# Redesigning an antibody Fv against arsenate reductase

The target, Corynebacterium arsenate reductase (glutathione/glutaredoxin): MSTIYHNPQCSTSRNALAIMRERGEEPEVIKYLDTPPSKETLAELIDAAGLTVHEAIRTREQQYKDLGLSKDTPDDELLEAMVTHPRLIQRPIVVTDKGVRIPRPMDLINEIL

The starting Fv: VH: EVQLQQSGPELVRPGASMKISCKASGYTLTIRQANWVKQSHGKNLEWIGLILRNIEFTSYNQKFKGKATLTVDKSSSTAYMELLSLTSEDSAVYYCARNYGDYSTFSQLSYWGQGTTLTVSS VL: QAVVTQESALTTSPGETVTLTCRSSTGAITTSQRVNWVQEKPDHLFTGLIGGTNNRNPGVPARFSGSLIGDKAALTITGAQTEDEAIYFCALRYQTLSVFGGGTKLTVL

Structure prediction before any mutation:
Amino acid sequence: MSTIYHNPQCSTSRNALAIMRERGEEPEVIKYLDTPPSKETLAELIDAAGLTVHEAIRTREQQYKDLGLSKDTPDDELLEAMVTHPRLIQRPIVVTDKGVRIPRPMDLINEIL
Amino acid sequence: EVQLQQSGPELVRPGASMKISCKASGYTLTIRQANWVKQSHGKNLEWIGLILRNIEFTSYNQKFKGKATLTVDKSSSTAYMELLSLTSEDSAVYYCARNYGDYSTFSQLSYWGQGTTLTVSS
Amino acid sequence: QAVVTQESALTTSPGETVTLTCRSSTGAITTSQRVNWVQEKPDHLFTGLIGGTNNRNPGVPARFSGSLIGDKAALTITGAQTEDEAIYFCALRYQTLSVFGGGTKLTVL
């Protein structure tokens, strides 16, 4: 069973989904902007992806600046900001039985397919 | 505040299997993440694996693939490690460890259980 | 895979500053390794001190700090106390895999 936390408006997210389907996956597609993960689930996804919480934030978003977030912001506050402002969440998040990746660059997806 | 309670010491025969439990006590009743660690004679520590409850993810040290199986019982909030096909080399003290908060991804070895001594008889 | 190396033993005195180090066979340690420092006291009493290289866990005395120095991770005890006599382990994270160092026995005389 595989899952993708997906933004249809994001080319990287569309490419990841296409690659998963080409490899024979039929992932559950979660539109995280509409249905954000819980803080607990997001923390687990980021951890399994091998990232720090801050590495999983889209720092170019205006909300990142507006909320005064930085590398020094505690993980709990970062996670709270991400689930309440899901545009902050780096995408896509790809989950397979082999692991979790945020494939940027896209080649990282091959580690879990 | 948070204490991890592990099942008691075990004496088992070679070839057997056994399961070690790890349960959080105190105010927080749920284990969402658990690391498992082996301490052999002397002071050596070996990381066995990690389980993440919500996404049902496990990661294992290659040395312990096929030897250890990690699970979490969501209804009892208990983490388990099952060890298979035991030999004398499996005699050690085993620990569970977790992060200090439900949401920290960087401090994963904050709280430790008291350890479970496993002795595999000849 | 990675071999993580620590000093086998160090001796210090109360009030002194002592630094324990942790080195990886694979290269320089960066924040990507999310270094954890763990203290073992007698009767298998383990306590996590530092996570994410430099983040002190709640309840851990301020005299403990974590850092990166050159290619190594470091645990510094500023003003060591007799109760700090213990074995200290570092653990390095490589994505979802963790590797412990061999541990440093700190003696405080």

The site includes a helix bearing acidic E40, E44 and D47 beside small A43 and A48. Nearby lie D75, D76, L79, the stretch from V95 to R101, and E111.

Binder residues carry HC (heavy chain) or LC (light chain), numbered sequentially along each chain; unlabelled residues are the target's. Each step modifies the incumbent, the best design so far. All structures and outcomes are computed, and none has been tested experimentally.

## Step 1: HC L to S at position 52

HC L52, in CDR-H2, rests against E44 and A48. Does serine bind more tightly or more loosely?

Prediction: Neither; it binds about as well. Serine gives up A48 but hydrogen-bonds to E44, apparently an even trade. The incumbent stays.

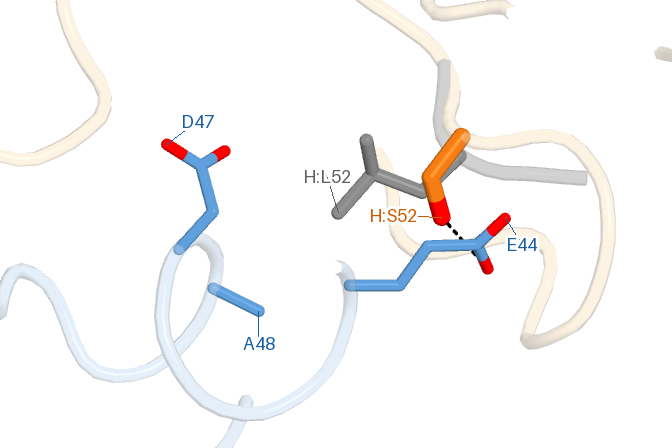
HC L to S at position 52 near E44, D47 and A48, with the old side chain gray, the new orange and target residues blue. Dashes in these pictures mark polar contacts in a single prediction; the text follows the consensus of the predictions, so the two can differ.

## Step 2: HC T to S at position 105, LC R to T at 34, LC R to P at 93

HC T105 touches D47. Both LC arginines form salt bridges with D47 and hydrogen-bond to target backbone. Is this variant worth pursuing?

Prediction: No, it binds far worse. Serine only grazes D47, and both LC positions lose contact. Removing both positive charges may be responsible, or proline may distort CDR-L3.

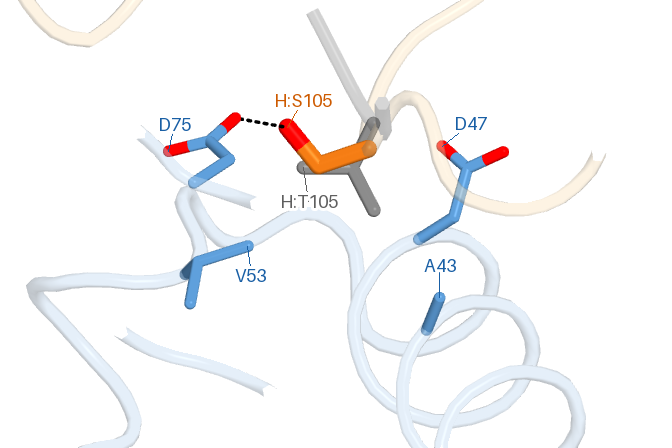
HC T to S at position 105, with A43, D47, V53 and D75.

## Step 3: HC L to K at position 52, HC N to A at 54, LC R to K at 93

HC L52 contacts E44 and A48, HC N54 makes a backbone hydrogen bond with E44, and LC R93 holds D47. What is the impact on binding strength?

Prediction: It decreases. Both lysines pair with D47 and alanine keeps the backbone bond, but LC 93 loses its bond to D47's backbone. Adding opposite charge does not seem to be enough.

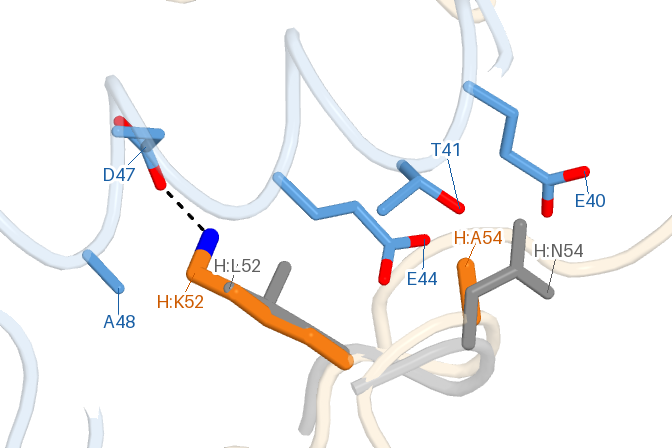
HC L to K at position 52 and N to A at 54, with E40, E44, D47 and A48.

## Step 4: HC L to Y at position 52

The leucine lies on E44 and A48. Which way does binding move with tyrosine?

Prediction: Sharply upward, giving a new incumbent. Tyrosine spans E44, D47 and A48, hydrogen-bonding to D47 and the backbone of A48. A broad ring with a polar tip probably suits this helix face by packing and bonding at once.

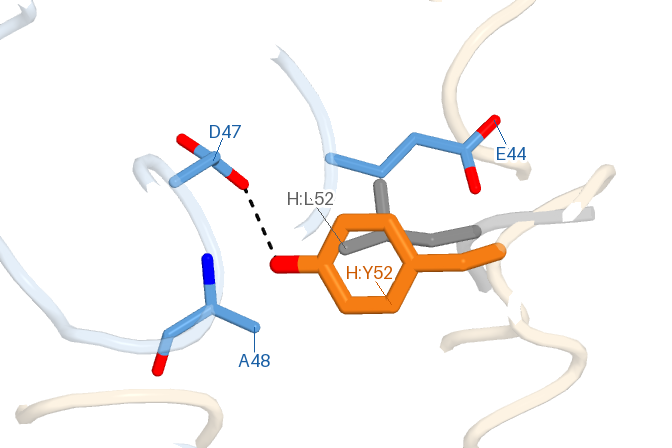
HC L to Y at position 52, with E44, D47 and A48.

## Step 5: HC F to W at position 106, LC R to S at 93

HC F106 now just brushes D75, while LC R93 bonds to D47's side chain and backbone. Is binding tighter or looser?

Prediction: About the same, so the incumbent stays. Tryptophan also just brushes D75, and serine loses D47. New hydrogen bonds from HC T105 to the backbone of L51 and V53 may compensate.

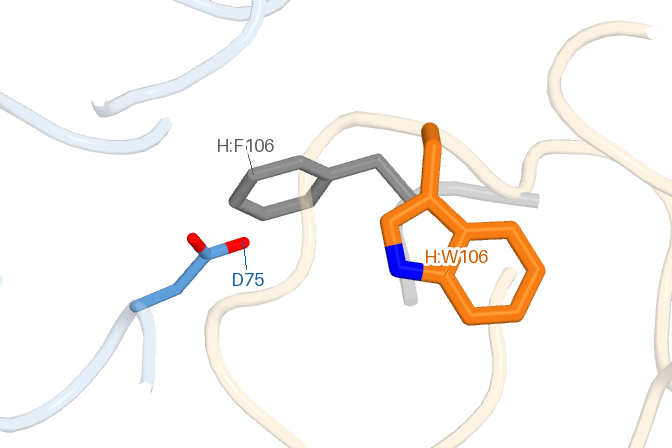
HC F to W at position 106 beside D75, with the old binder overlaid on the new pose.

## Step 6: HC T to L at position 105

In the incumbent, this CDR-H3 threonine has no stable contact. Is leucine worth pursuing?

Prediction: Not for binding, which is essentially unchanged. Leucine reaches A43, I46, D47 and V53; the contacts do not explain why this brings no gain.

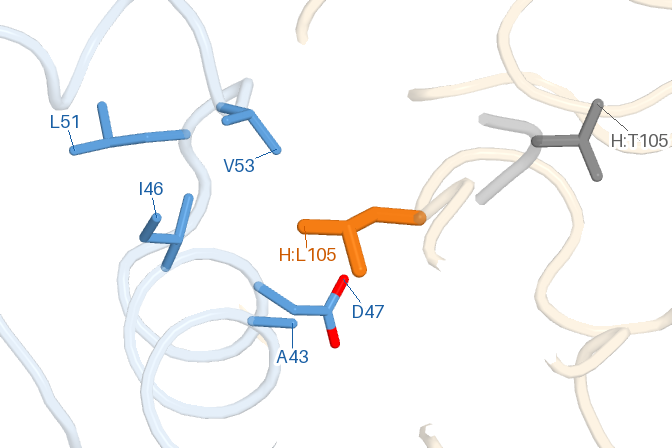
HC T to L at position 105 near A43, I46, D47 and V53, with the old binder overlaid on the new pose.

## Step 7: HC F to Y at position 106, LC T to K at 96

HC F106 skims D75, and LC T96 sits against A48. How does binding strength respond?

Prediction: It falls steeply. Tyrosine meets T52, lysine leaves A48 and hardly reaches D97 and K98, and LC Q95 loses R101. A long, charged side chain may fit poorly by A48, though neither replacement is tested alone.

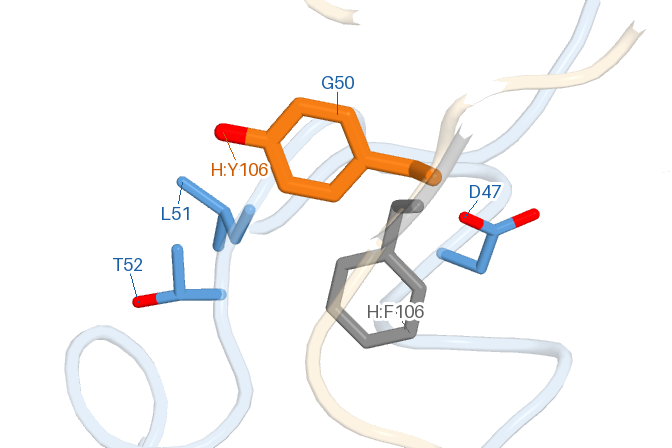
HC F to Y at position 106 near D47, L51 and T52, with the old binder overlaid on the new pose.

## Step 8: HC Y to L at position 52, N to V at 54, Y to S at 103

HC Y52 bonds to D47 and A48, and HC N54 to E44. HC Y103 covers K39, E40, A43, D76 and L79, hydrogen-bonding to E40. Which direction does binding take?

Prediction: Far downward. Leucine touches only E44, serine loses contact, and valine keeps the backbone bond to E44. Undoing step 4 probably accounts for much of the loss.

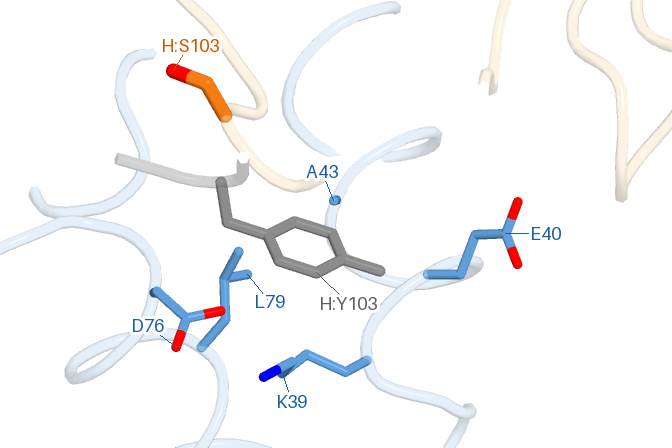
HC Y to S at position 103, with K39, E40, A43, D76 and L79.

## Step 9: HC Y to N at position 52, N to T at 54, F to I at 57

HC Y52 and HC N54 engage the helix, while HC F57 lies along D97, K98 and G99. Does the variant bind more tightly or more loosely?

Prediction: Much more loosely. Asparagine and threonine hydrogen-bond to E44, and isoleucine shifts to V100. HC 52 loses D47 and A48, and bonds to E44 seem a poor substitute.

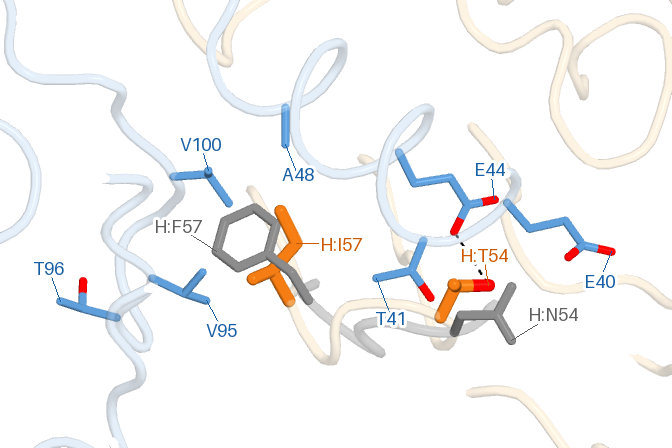
HC F to I at position 57 and N to T at 54, with T41, E44, A48 and V100.

## Step 10: HC N to I at position 54, LC Q to Y at 95

HC N54 makes side-chain and backbone hydrogen bonds with E44; LC Q95 touches R101. Is this pair worth pursuing?

Prediction: Yes, it binds better and becomes the incumbent. Isoleucine keeps the backbone bond and adds T41, while tyrosine contacts both A49 and R101. Broader packing is a plausible cause, from either replacement or both.

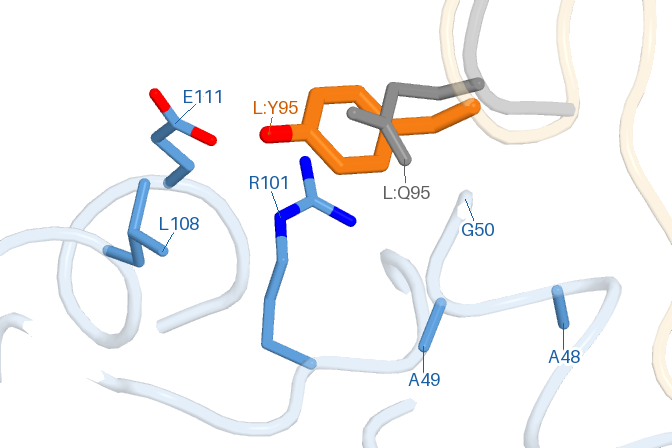
LC Q to Y at position 95, with A49, G50, R101 and E111.

## Step 11: HC L to Y at position 29, R to F at 53, I to V at 54

HC L29 has no lasting contact, HC R53 grazes E44, and HC I54 meets T41 and E44. What happens to binding strength?

Prediction: It increases, and all three replacements carry forward. Valine adds E40, while the new rings make little or no contact. HC T30 gains E40 and HC I31 gains A43 and E44, suggesting that CDR-H1 settles closer to the helix.

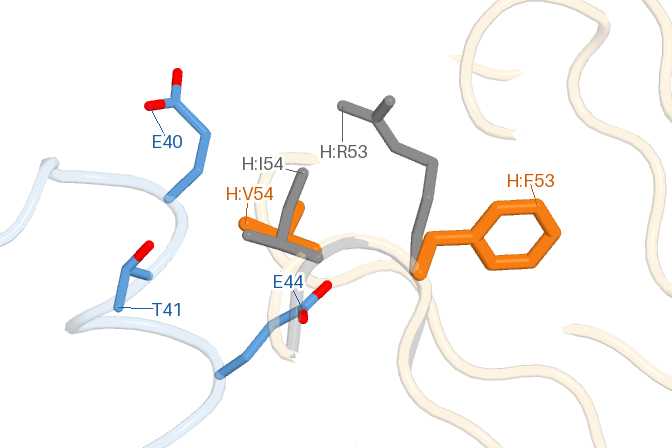
HC I to V at position 54 and R to F at 53, with E40, T41 and E44.

## Step 12: LC Y to R at position 94

LC Y94 hydrogen-bonds to E111. Which way does arginine move binding?

Prediction: Nowhere; it stays about flat, and the incumbent remains. Arginine forms a salt bridge with E111 but approaches R101, so attraction and repulsion may cancel.

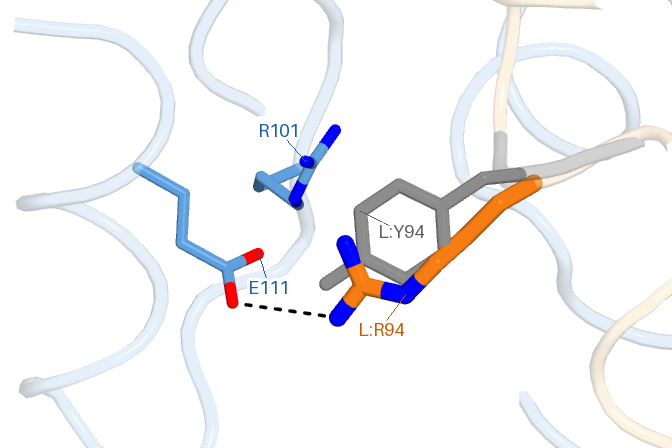
LC Y to R at position 94, with R101 and E111.

## Step 13: HC Y to D at position 103, S to A at 110

HC Y103 now lies against V53, D75, D76 and L79; HC S110 has no regular contact. Is binding tighter or looser?

Prediction: Neither, so tyrosine stays. Aspartate touches only D75, alanine remains out of contact, and HC Q33 gains a bond to D47. The ring's packing appears dispensable in this design.

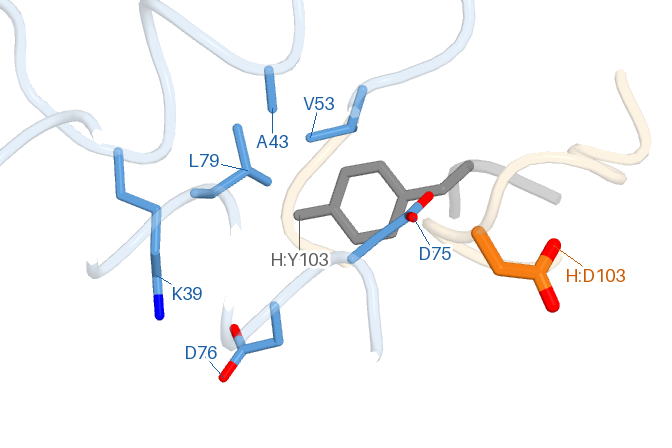
HC Y to D at position 103, with V53, D75, D76 and L79.

## Step 14: HC Y to N at position 52

HC Y52 covers E44, D47 and A48, bonding to the latter two. Is asparagine worth pursuing?

Prediction: No, it binds far worse. Asparagine only hydrogen-bonds to E44, and HC I31 loses its helix contacts. It is probably too short to do tyrosine's job, and a new salt bridge from HC R32 to E44 does not rescue it.

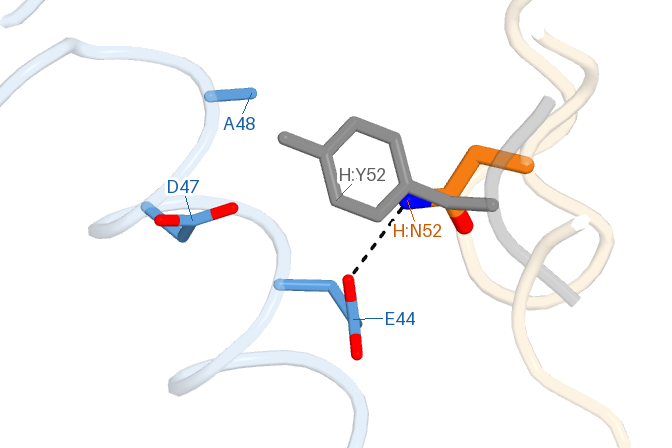
HC Y to N at position 52, with E44, D47 and A48.

## Step 15: LC R to E at position 34

LC R34, in CDR-L1, forms a salt bridge with D47. How does reversing its charge affect binding strength?

Prediction: It is largely unaffected, and the incumbent stays. Glutamate makes no stable contact. HC Y52 and LC R93 may hold D47 well enough without it.

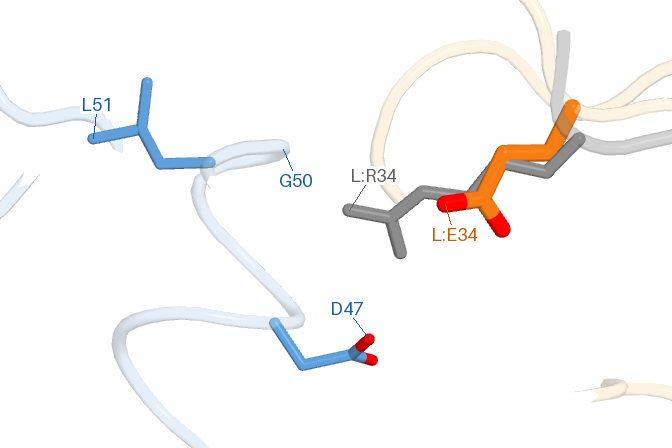
LC R to E at position 34, with D47, G50 and L51.

## Step 16: HC Y to D at position 52, HC V to D at 54, LC R to K at 93

HC Y52 and HC V54 together cover the helix from E40 to A48, and LC R93 pairs with D47. Where does binding go?

Prediction: Far downward. No reliable pose emerges, so new contacts cannot be assigned. Losing the ring and placing aspartates opposite an acidic helix are likely causes.

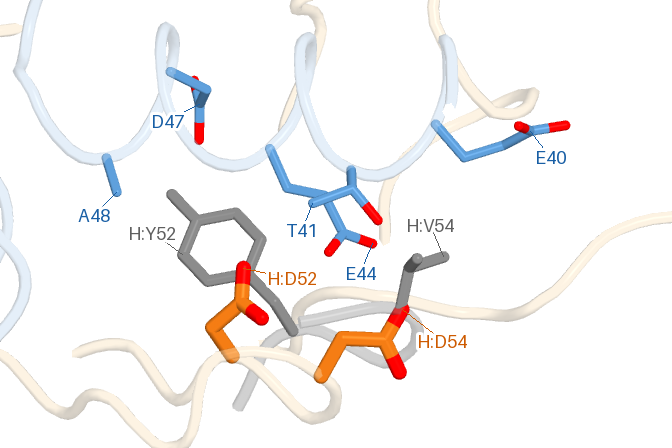
HC Y to D at position 52 and V to D at 54, with E40, E44, D47 and A48.

## The resulting design

The best design is the incumbent from step 11: VH: EVQLQQSGPELVRPGASMKISCKASGYTYTIRQANWVKQSHGKNLEWIGLIYFVIEFTSYNQKFKGKATLTVDKSSSTAYMELLSLTSEDSAVYYCARNYGDYSTFSQLSYWGQGTTLTVSS VL: QAVVTQESALTTSPGETVTLTCRSSTGAITTSQRVNWVQEKPDHLFTGLIGGTNNRNPGVPARFSGSLIGDKAALTITGAQTEDEAIYFCALRYYTLSVFGGGTKLTVL

It differs from the start at HC Y29, HC Y52, HC F53, HC V54 and LC Y95. Its modelled interface is confident, and it is predicted to bind far better than the starting Fv.

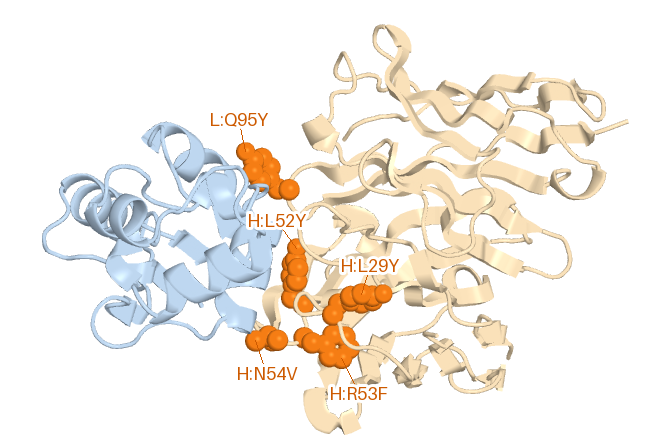
The final complex, target pale blue and binder pale orange, with side chains that differ from the start as orange spheres.

## What this target wants

The predictions favor close coverage of the helix from E40 to A48. The clearest preference is tyrosine at HC 52, packing across E44, D47 and A48 while bonding to D47 and the backbone of A48. They also favor a branched hydrophobic residue at HC 54 and tyrosine at LC 95, though these gains come only in combinations. HC I31, HC I55 and LC T96 complete the packing on the helix.

Keeping an arginine near D47 looks prudent: LC R34 and LC R93 can each go in designs with HC Y52, but the variant lacking both fares far worse. Extra packing at HC 105 and a salt bridge at LC 94 bring no predicted gain, and HC 103 tolerates losing its ring in the final design.

Above all, the predictions argue against giving up HC Y52. Less directly, they disfavor aspartates facing the acidic helix, lysine at LC 96 and proline at LC 93.